# Designing a minibinder against a bacterial cysteine hydrolase

The target, a bacterial cysteine hydrolase: MIESFENDTALLLIDTQKGVHDLTHWGGPTGRMNNPACVDNLVALLEGFRAAGRAVAFTRHDSNEPDSPLKFALPGGDQLPGLAPQPGDIVVEKSVNSGFIGTPLDDRLRGACLRRLVIAGFFTNFCVETTTRMAGNMGYDTYLVHDACATTNRIDLHGIDHDPELVHDMAVASMNGEFCTAITTAQALGLLQGDNPALQRLQGNEPTSARPEKRRA

The starting binder, 93 residues long: VDLDFDFSSSDDDDDDGDDDSDERRQMRRALKRIFERMLAQIAAASADGSGAGSRAQFRRRLANAQRFLDRHRSYFSDEELEDYEARIRRFER

A model of the two together, with the target as the first chain:
Amino acid sequence: MIESFENDTALLLIDTQKGVHDLTHWGGPTGRMNNPACVDNLVALLEGFRAAGRAVAFTRHDSNEPDSPLKFALPGGDQLPGLAPQPGDIVVEKSVNSGFIGTPLDDRLRGACLRRLVIAGFFTNFCVETTTRMAGNMGYDTYLVHDACATTNRIDLHGIDHDPELVHDMAVASMNGEFCTAITTAQALGLLQGDNPALQRLQGNEPTSARPEKRRA
Amino acid sequence: VDLDFDFSSSDDDDDDGDDDSDERRQMRRALKRIFERMLAQIAAASADGSGAGSRAQFRRRLANAQRFLDRHRSYFSDEELEDYEARIRRFER
């Protein structure tokens, strides 16, 4: 695999807004979210990318759904503490799940020669998944930082309310190897810090362009 | 295997190294590097700013470094925390 994240790499933070923690809205009366370390990991990623001088991008969600807490007009639309953009960051605003639909995100990333995306945020099986799947299909070298993502419980079509850990794990399983490479926060920070001086060493024979053949498996 | 019963004398409960996945060790190293870079940036800024906006930015960076340390506190030893907090206080002079 890749040995380091270079200047062609951007951190892409998805919907890191206060309203993601309105667990009653998202998961009902017994609403729960997985990954208690998620926000701590998101802050570590953000500070790590900034310290390394790498690009940072945000999507901000402004929902058209009447009851959503993720509206710019509501406190839920505000960024989580420690996860605010700074001047120079790429910031796009969206009202659908994909960060690419109806936004200048692709144009901004390509214009800055950013070819690799390191994606984290909320929710694993919604905006994160939609954006990750699109990034992979659009040819970005895409990484998903799975322990810096979270989601809530979800009732299936049989009425079973699945734990957020299962919902999260299955979303990541569906994306990994097909649209992205799933990694941890520690791995992302390690790749970012240049701990491996073998940057010139080739990664072997596993190009991302082999994704169509994985579909036949 | 968790056979080491940990009696060799080590004095530490924060040998949470028993939680010590390779991931946690990697995370600890990465967080230390980030914090050291934060301190280096503060040190470089303290060498030049004298205007009100520059001092406000300097204090903002100090506060951010302290919040980062507090947020990730469980990764650092007590000795490291003492050192880091003392270094932050030195800049506040």
């Amino acid at each position: 695999m890749i040995e380091s994240f270079e200047n062609d790499t951007a951190l892409l933070l998805i919907d890191t807004q206060k309203g993601v923690h309105d667990l009653t809205h998202w998961g009902g009366p017994t609403g729960r979210m997985n990954n208690p370390a998620c926000v701590d990991n998101l802050v570590a990623l953000l500070e790590g990318f900034r310290a390394a001088g790498r690009a940072v991008a945000f999507t901000r969600h402004d929902s058209n759904e009447p009851d959503s807490p993720l509206k710019f007009a509501l406190p839920g639309g505000d960024q989580l503490p420690g996860l605010a953009p700074q001047p120079g960051d790429i910031v796009v605003e969206k009202s659908v799940n994909s960060g690419f639909i109806g936004t200048p995100l692709d144009d901004r990333l390509r214009g800055a020669c950013l070819r690799r995306l390191v994606i984290a945020g909320f929710f694993t099986n919604f905006c994160v998944e939609t954006t990750t799947r699109m990034a992979g299909n659009m040819g970005y070298d895409t990484y998903l930082v799975h322990d810096a993502c979270a989601t809530t419980n979800r009732i299936d079509l049989h009425g079973i309310d699945h734990d957020p850990e299962l919902v999260h794990d299955m979303a990541v399983a569906s994306m990994n190897g097909e649209f992205c490479t799933a990694i941890t926060t520690a791995q992302a920070l390690g790749l970012l810090q240049g701990d491996n001086p073998a940057l010139q060493r080739l990664q072997g024979n596993e190009p991302t362009s082999a994704r169509p053949e994985k579909r036949r498996a | 295997v968790d056979l080491d019963f940990d009696f060799s004398s080590s004095d530490d409960d924060d040998d949470d190294g028993d939680d010590d996945s390779d991931e946690r060790r990697q995370m600890r190293r990465a967080l230390k590097r980030i914090f050291e870079r934060m301190l280096a940036q503060i040190a470089a800024a303290s060498a030049d700013g004298s205007g009100a906006g520059s001092r406000a930015q300097f204090r903002r960076r100090l506060a951010n470094a302290q919040r980062f340390l507090d947020r990730h506190r469980s990764y650092f030893s007590d000795e490291e925390l003492e050192d880091y907090e003392a270094r932050i206080r030195r800049f506040e002079r």

The site centres on two helical stretches of the target, Val39 to Ala52 and Thr185 to Gln193, with their neighbouring loops. It combines acidic residues, Asp40 and Glu47, with small or nonpolar ones such as Val43, Gly48, Ala51 and Leu189. The binder's first helix lies across both stretches, while its second meets Asp40, Val43 and Glu47. All structures and outcomes here are computed predictions, and none has been measured.

Every mutation is in the binder, and each variant is made from, and compared with, the best design so far.

1. What does Arg33Lys/Asn64Arg do, given that Arg33 in the first helix rests against the target's Gln193 and Asn64 in the second hydrogen-bonds to its Glu47? The pair is predicted to strengthen binding, and both mutations are kept. The binder repositions, with Lys33 still against Gln193 and Arg64 lying along Glu47 in a salt bridge. Pairing a positive charge with that acid is the likely gain, although neither mutation is tested alone.

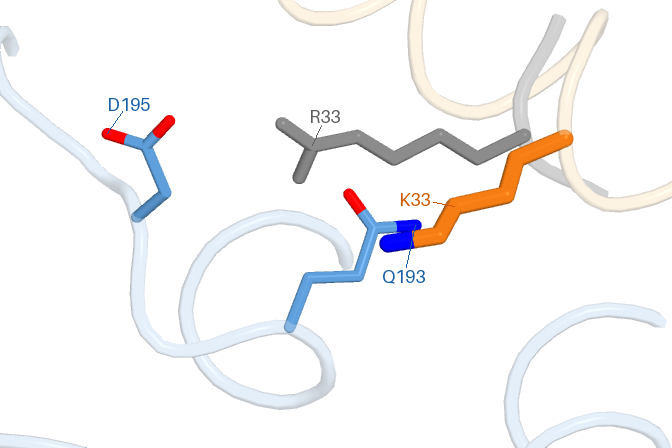
Arg33Lys is shown with the old side chain in gray, the new one in orange, and the target's Gln193 and Asp195 in blue. Here and below, any dashes link polar atoms that lie close in one sampled model; the text follows the consensus of the predictions, so the two can differ.

2. Does Arg90Glu matter, reversing a charge in the third helix that has no lasting contact with the target? Predicted affinity is essentially unchanged, and Arg90 stays. Glu90 is also out of contact, which probably explains the indifference. The binder does move, and its Met27 loses touch with the target's Leu189 at no evident cost.

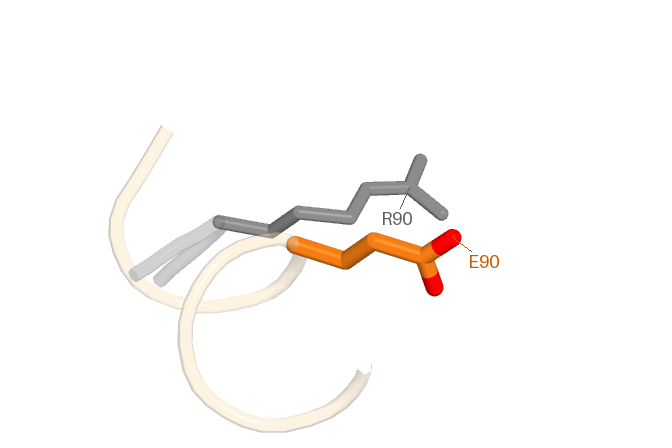
Arg90Glu is shown, with no target residue near enough to draw.

3. How does Ala30Ile fare, where the first helix sets a methyl group against the target's Leu189? It comes out far behind in the prediction and is dropped. Ile30 still meets Leu189, but the binder shifts and its Lys33 leaves the target's Gln193. The helix probably sits too close to the target here to accommodate a larger, branched side chain.

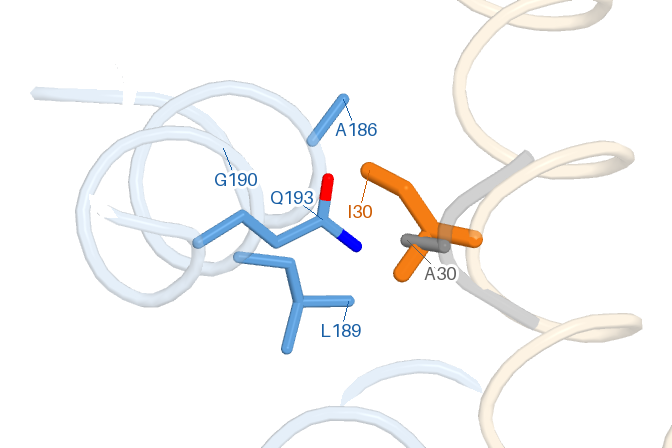
Ala30Ile appears beside the target's Ala186, Leu189, Gly190 and Gln193.

4. What about Ala30Leu/Phe68Tyr, which changes that same alanine along with a second-helix ring lying on the target's Glu47? Predicted affinity is much lower, and neither mutation is kept. The binder can no longer be placed reliably, so there are no new contacts to interpret. Crowding at position 30 would agree with the isoleucine result, but the added hydroxyl at 68 may also contribute.

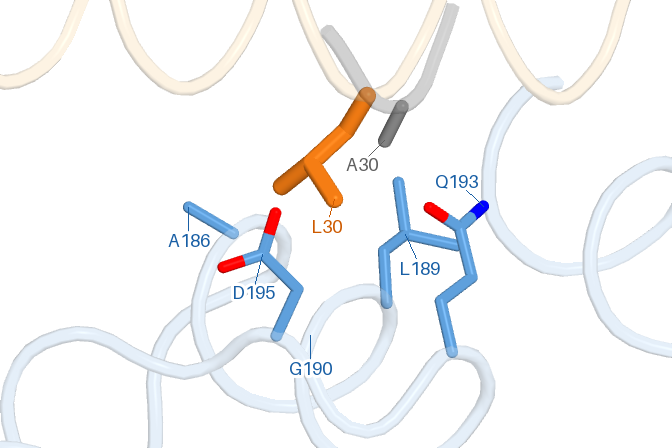
Ala30Leu is drawn with the target's Ala186, Leu189, Gly190, Gln193 and Asp195.

5. What happens with Arg64Tyr, which replaces the arginine that lies along the target's Glu47 and pairs with its charge? The mutation is expected to hurt, so Arg64 remains. Tyrosine still touches Glu47 and hydrogen-bonds to it, but cannot form a salt bridge. This suggests that the acid is better served by a charged partner than by a neutral donor.

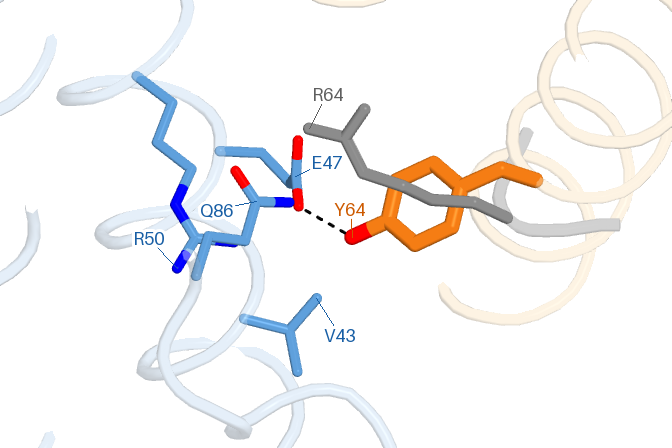
Arg64Tyr is seen among the target's Val43, Glu47, Arg50 and Gln86.

6. How does Met27Trp/Phe68Val compare, when Met27 in the first helix covers the target's Thr185, Ala186 and Leu189, and Phe68 leans on its Glu47? It is predicted to weaken binding greatly and is set aside. No dependable arrangement of the complex emerges. Tryptophan may be too bulky for the space a flexible methionine fills, or valine too short to replace the ring, and this variant cannot separate the two.

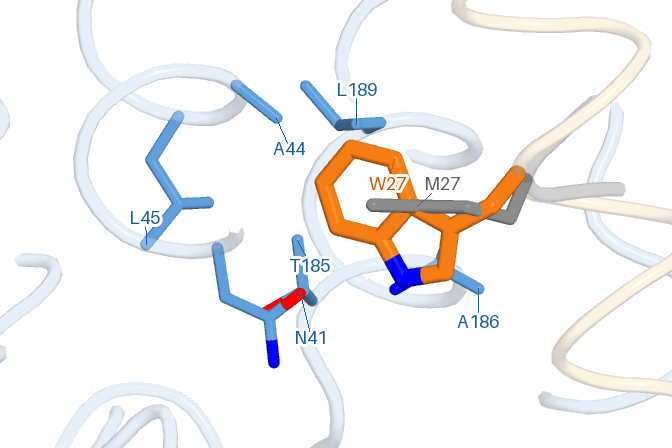
Met27Trp, overlaid on the earlier design's pose, is shown with target residues including Asn41, Thr185, Ala186 and Leu189.

7. What follows from Arg37Gln, where the first-helix arginine touches the target's Ala51 and hydrogen-bonds to its backbone? Predicted affinity is higher, and Gln37 joins the best design so far. Glutamine keeps the Ala51 contact without the hydrogen bond, while the binder resettles and its Arg29 gains a salt bridge to the target's Asp195. The benefit may therefore be indirect, with a shorter, neutral side chain allowing a charge pair two helical turns away.

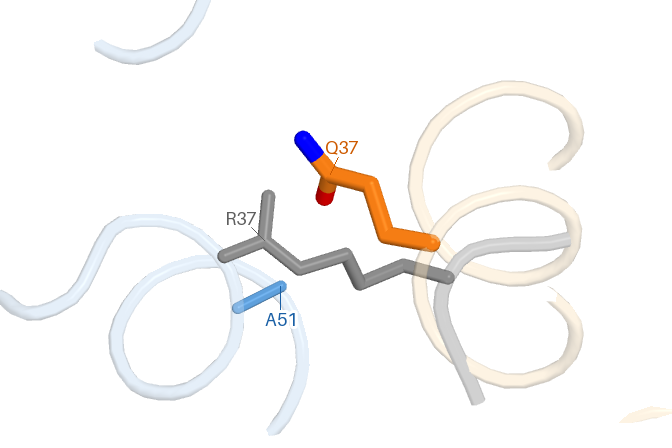
Arg37Gln is shown next to the target's Ala51.

8. What is the effect of Ile34Tyr, at a first-helix position nestled against the target's Glu47, Gly48 and Leu189? It is predicted to diminish binding sharply, and Ile34 is retained. The prediction finds no trustworthy placement for this binder. Isoleucine spans both target helices beside a glycine, which permits a close approach, and a long ring with a polar tip probably does not fit there.

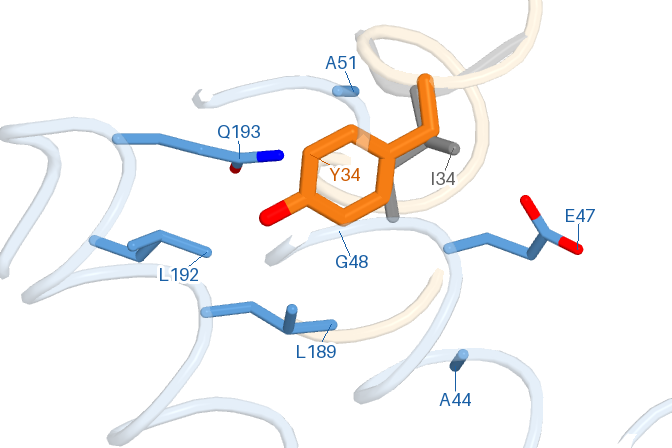
Ile34Tyr, superimposed on the earlier design's pose, appears with target residues including Glu47, Gly48 and Leu189.

9. Where does Phe5Trp/Lys33Ser lead, changing a loop residue with no stable target contact and the lysine resting on the target's Gln193? This variant comes out behind in the prediction and is not kept. Trp5 forms no lasting contact either, Ser33 only grazes Gln193, and the binder moves, separating its Arg29 from the target's Asp195. Lost reach at position 33 is the more plausible cause, though an effect of Trp5 cannot be excluded.

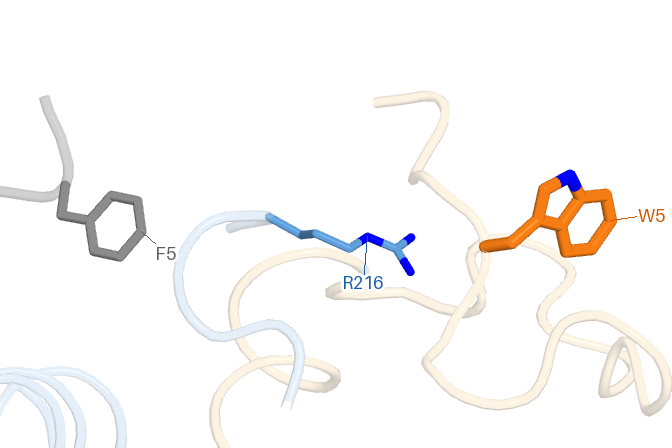
Phe5Trp is drawn with the target's Arg216, with the old binder overlaid on the new pose.

10. What does His72Phe bring, where the second-helix histidine touches the target's Ala44 and hydrogen-bonds to the backbone of its Asp40? It is predicted to boost binding and is carried forward. The binder adjusts, and Phe72 lies against Asp40, Val43 and Ala44. Covering this largely nonpolar patch with a hydrophobic ring appears to be worth more than the hydrogen bond given up.

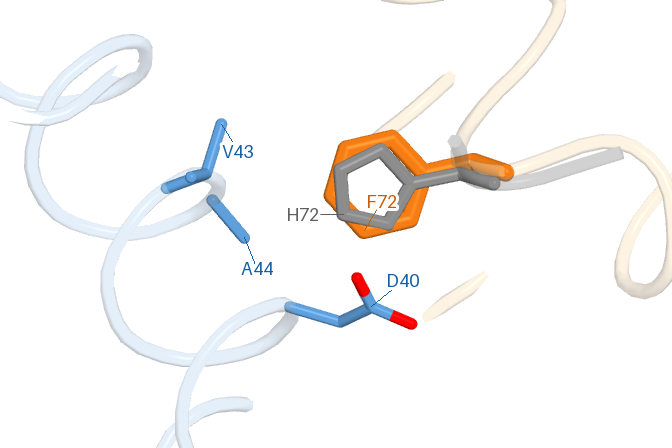
His72Phe is shown with the target's Asp40, Val43 and Ala44.

11. How does Met27Gln/Arg29Asn perform, replacing the methionine on the target's Thr185, Ala186 and Leu189 and the arginine paired with its Asp195? Predicted affinity is lower, so the best design so far stands. In the shifted complex, Gln27 hydrogen-bonds to the target's Asn41 and keeps Thr185 but leaves Ala186 and Leu189, while Asn29 has no regular partner. Reduced nonpolar contact and the missing salt bridge could each be responsible.

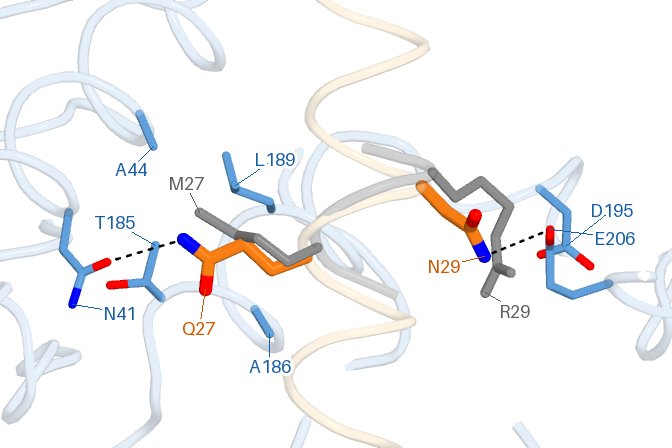
Met27Gln/Arg29Asn appears with target residues including Asn41, Thr185, Ala186, Leu189 and Asp195.

12. What comes of Ala30Leu/Arg71Leu? Ala30 touches the target's Leu189 and makes a backbone hydrogen bond to Gln193, while Arg71 in the second helix lies on the target's Asp40 and Val43, forms a salt bridge with Asp40 and hydrogen-bonds to the backbone of Pro81. The pair is expected to hurt badly and is discarded. Leu30 keeps alanine's contacts and adds Ala186, Leu71 touches Asp40 and Val43 without either polar bond, and the binder's Glu23 leaves the target's Thr184. Bulk at 30 and the loss of arginine's bonds are both plausible causes.

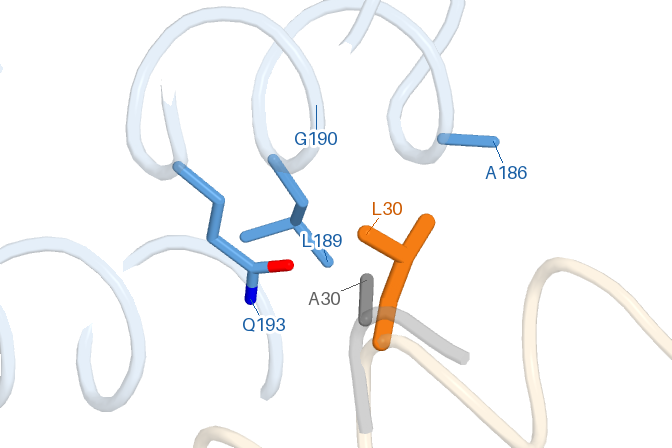
Ala30Leu is seen beside the target's Ala186, Leu189, Gly190 and Gln193.

13. What does Ile34Asn/Phe68Asn do, putting small amides where isoleucine meets the target's Glu47, Gly48 and Leu189 and phenylalanine meets Glu47? The variant falls far behind in the prediction and is dropped. Asn34 hydrogen-bonds to the target's Gln193 and the backbone of Ala44, while Asn68 scarcely reaches Glu47. As the binder moves, its Arg64 settles against Glu47 and its Met27 leaves Leu189. The new hydrogen bonds apparently cannot repay the lost hydrophobic packing, though each mutation's share is unknown.

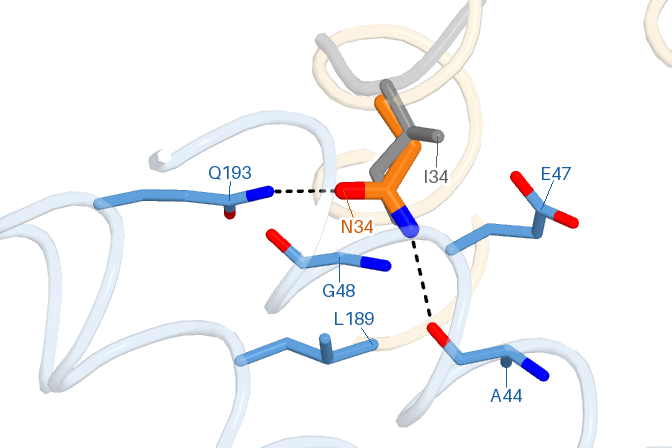
Ile34Asn is drawn among the target's Ala44, Glu47, Gly48, Leu189 and Gln193.

14. Does Asp11Thr make a difference, removing a charge from a binder loop that has no persistent contact with the target? The prediction is about level, and Asp11 stays. Thr11 finds no lasting partner either, so this position probably contributes little to the interface.

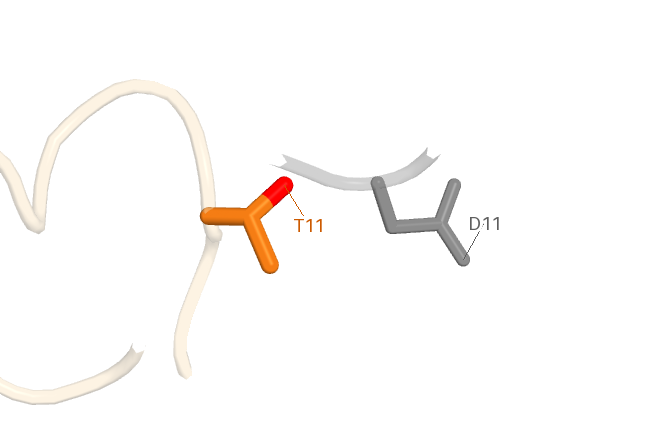
Asp11Thr is shown with the old binder overlaid on the new pose and no target residue close enough to draw.

15. How does Glu23Met/Lys33Pro fare, when Glu23 in the first helix touches the target's Thr184 near the like-charged Asp147, and Lys33 rests on its Gln193? The pair is predicted to weaken binding and is not adopted. Met23 holds no contact, Pro33 only brushes Gln193, and the repositioned binder loses both the Met27 contact with Leu189 and the Arg29 salt bridge to Asp195. Proline may distort the helix enough to outweigh any relief of charge repulsion, but losing the Thr184 contact could also matter.

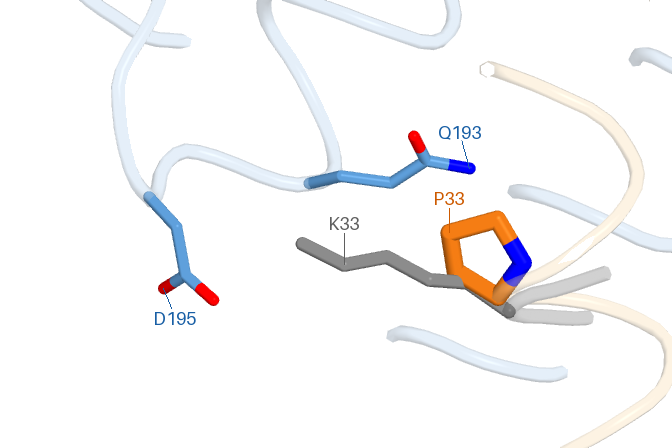
Lys33Pro appears with the target's Gln193 and Asp195.

The best design overall carries Arg33Lys/Arg37Gln/Asn64Arg/His72Phe. It comes out far ahead of the start in the prediction, and its interface is modelled with confidence.

Its sequence: VDLDFDFSSSDDDDDDGDDDSDERRQMRRALKKIFEQMLAQIAAASADGSGAGSRAQFRRRLARAQRFLDRFRSYFSDEELEDYEARIRRFER

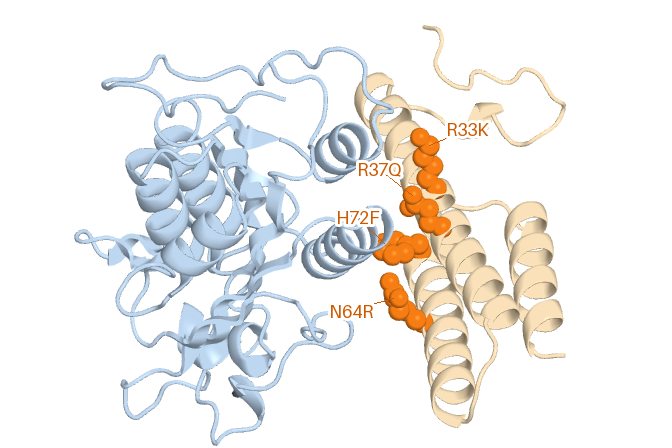
The whole final complex is shown with the target in pale blue, the binder in pale orange, and the side chains that differ from the start as orange spheres.

Against this target, the predictions favor a closely fitted nonpolar centre bordered by positive charges. On the binder's first helix, that means a flexible hydrophobic Met27, a small Ala30 and an aliphatic Ile34 around the target's Leu189. On the second, it means Phe72 over the target's Val43 and Ala44, and Phe68 against Glu47. Around this centre, the binder's Arg29, Arg64 and Arg71 pair with the target's Asp195, Glu47 and Asp40, respectively. A long side chain at binder position 33 reaches Gln193, and a neutral glutamine at 37 is preferred to arginine beside Ala51. The evidence is most direct at positions 30, 34, 37, 64 and 72, each of which is mutated alone in some variant.

The predictions argue against extra bulk at 30, tyrosine at 34 and loss of the charge at 64. Less certainly, because the mutations come in pairs, they also disfavor trading the nonpolar contacts for polar amides, removing the arginines at 29 and 71, and placing serine or proline at 33.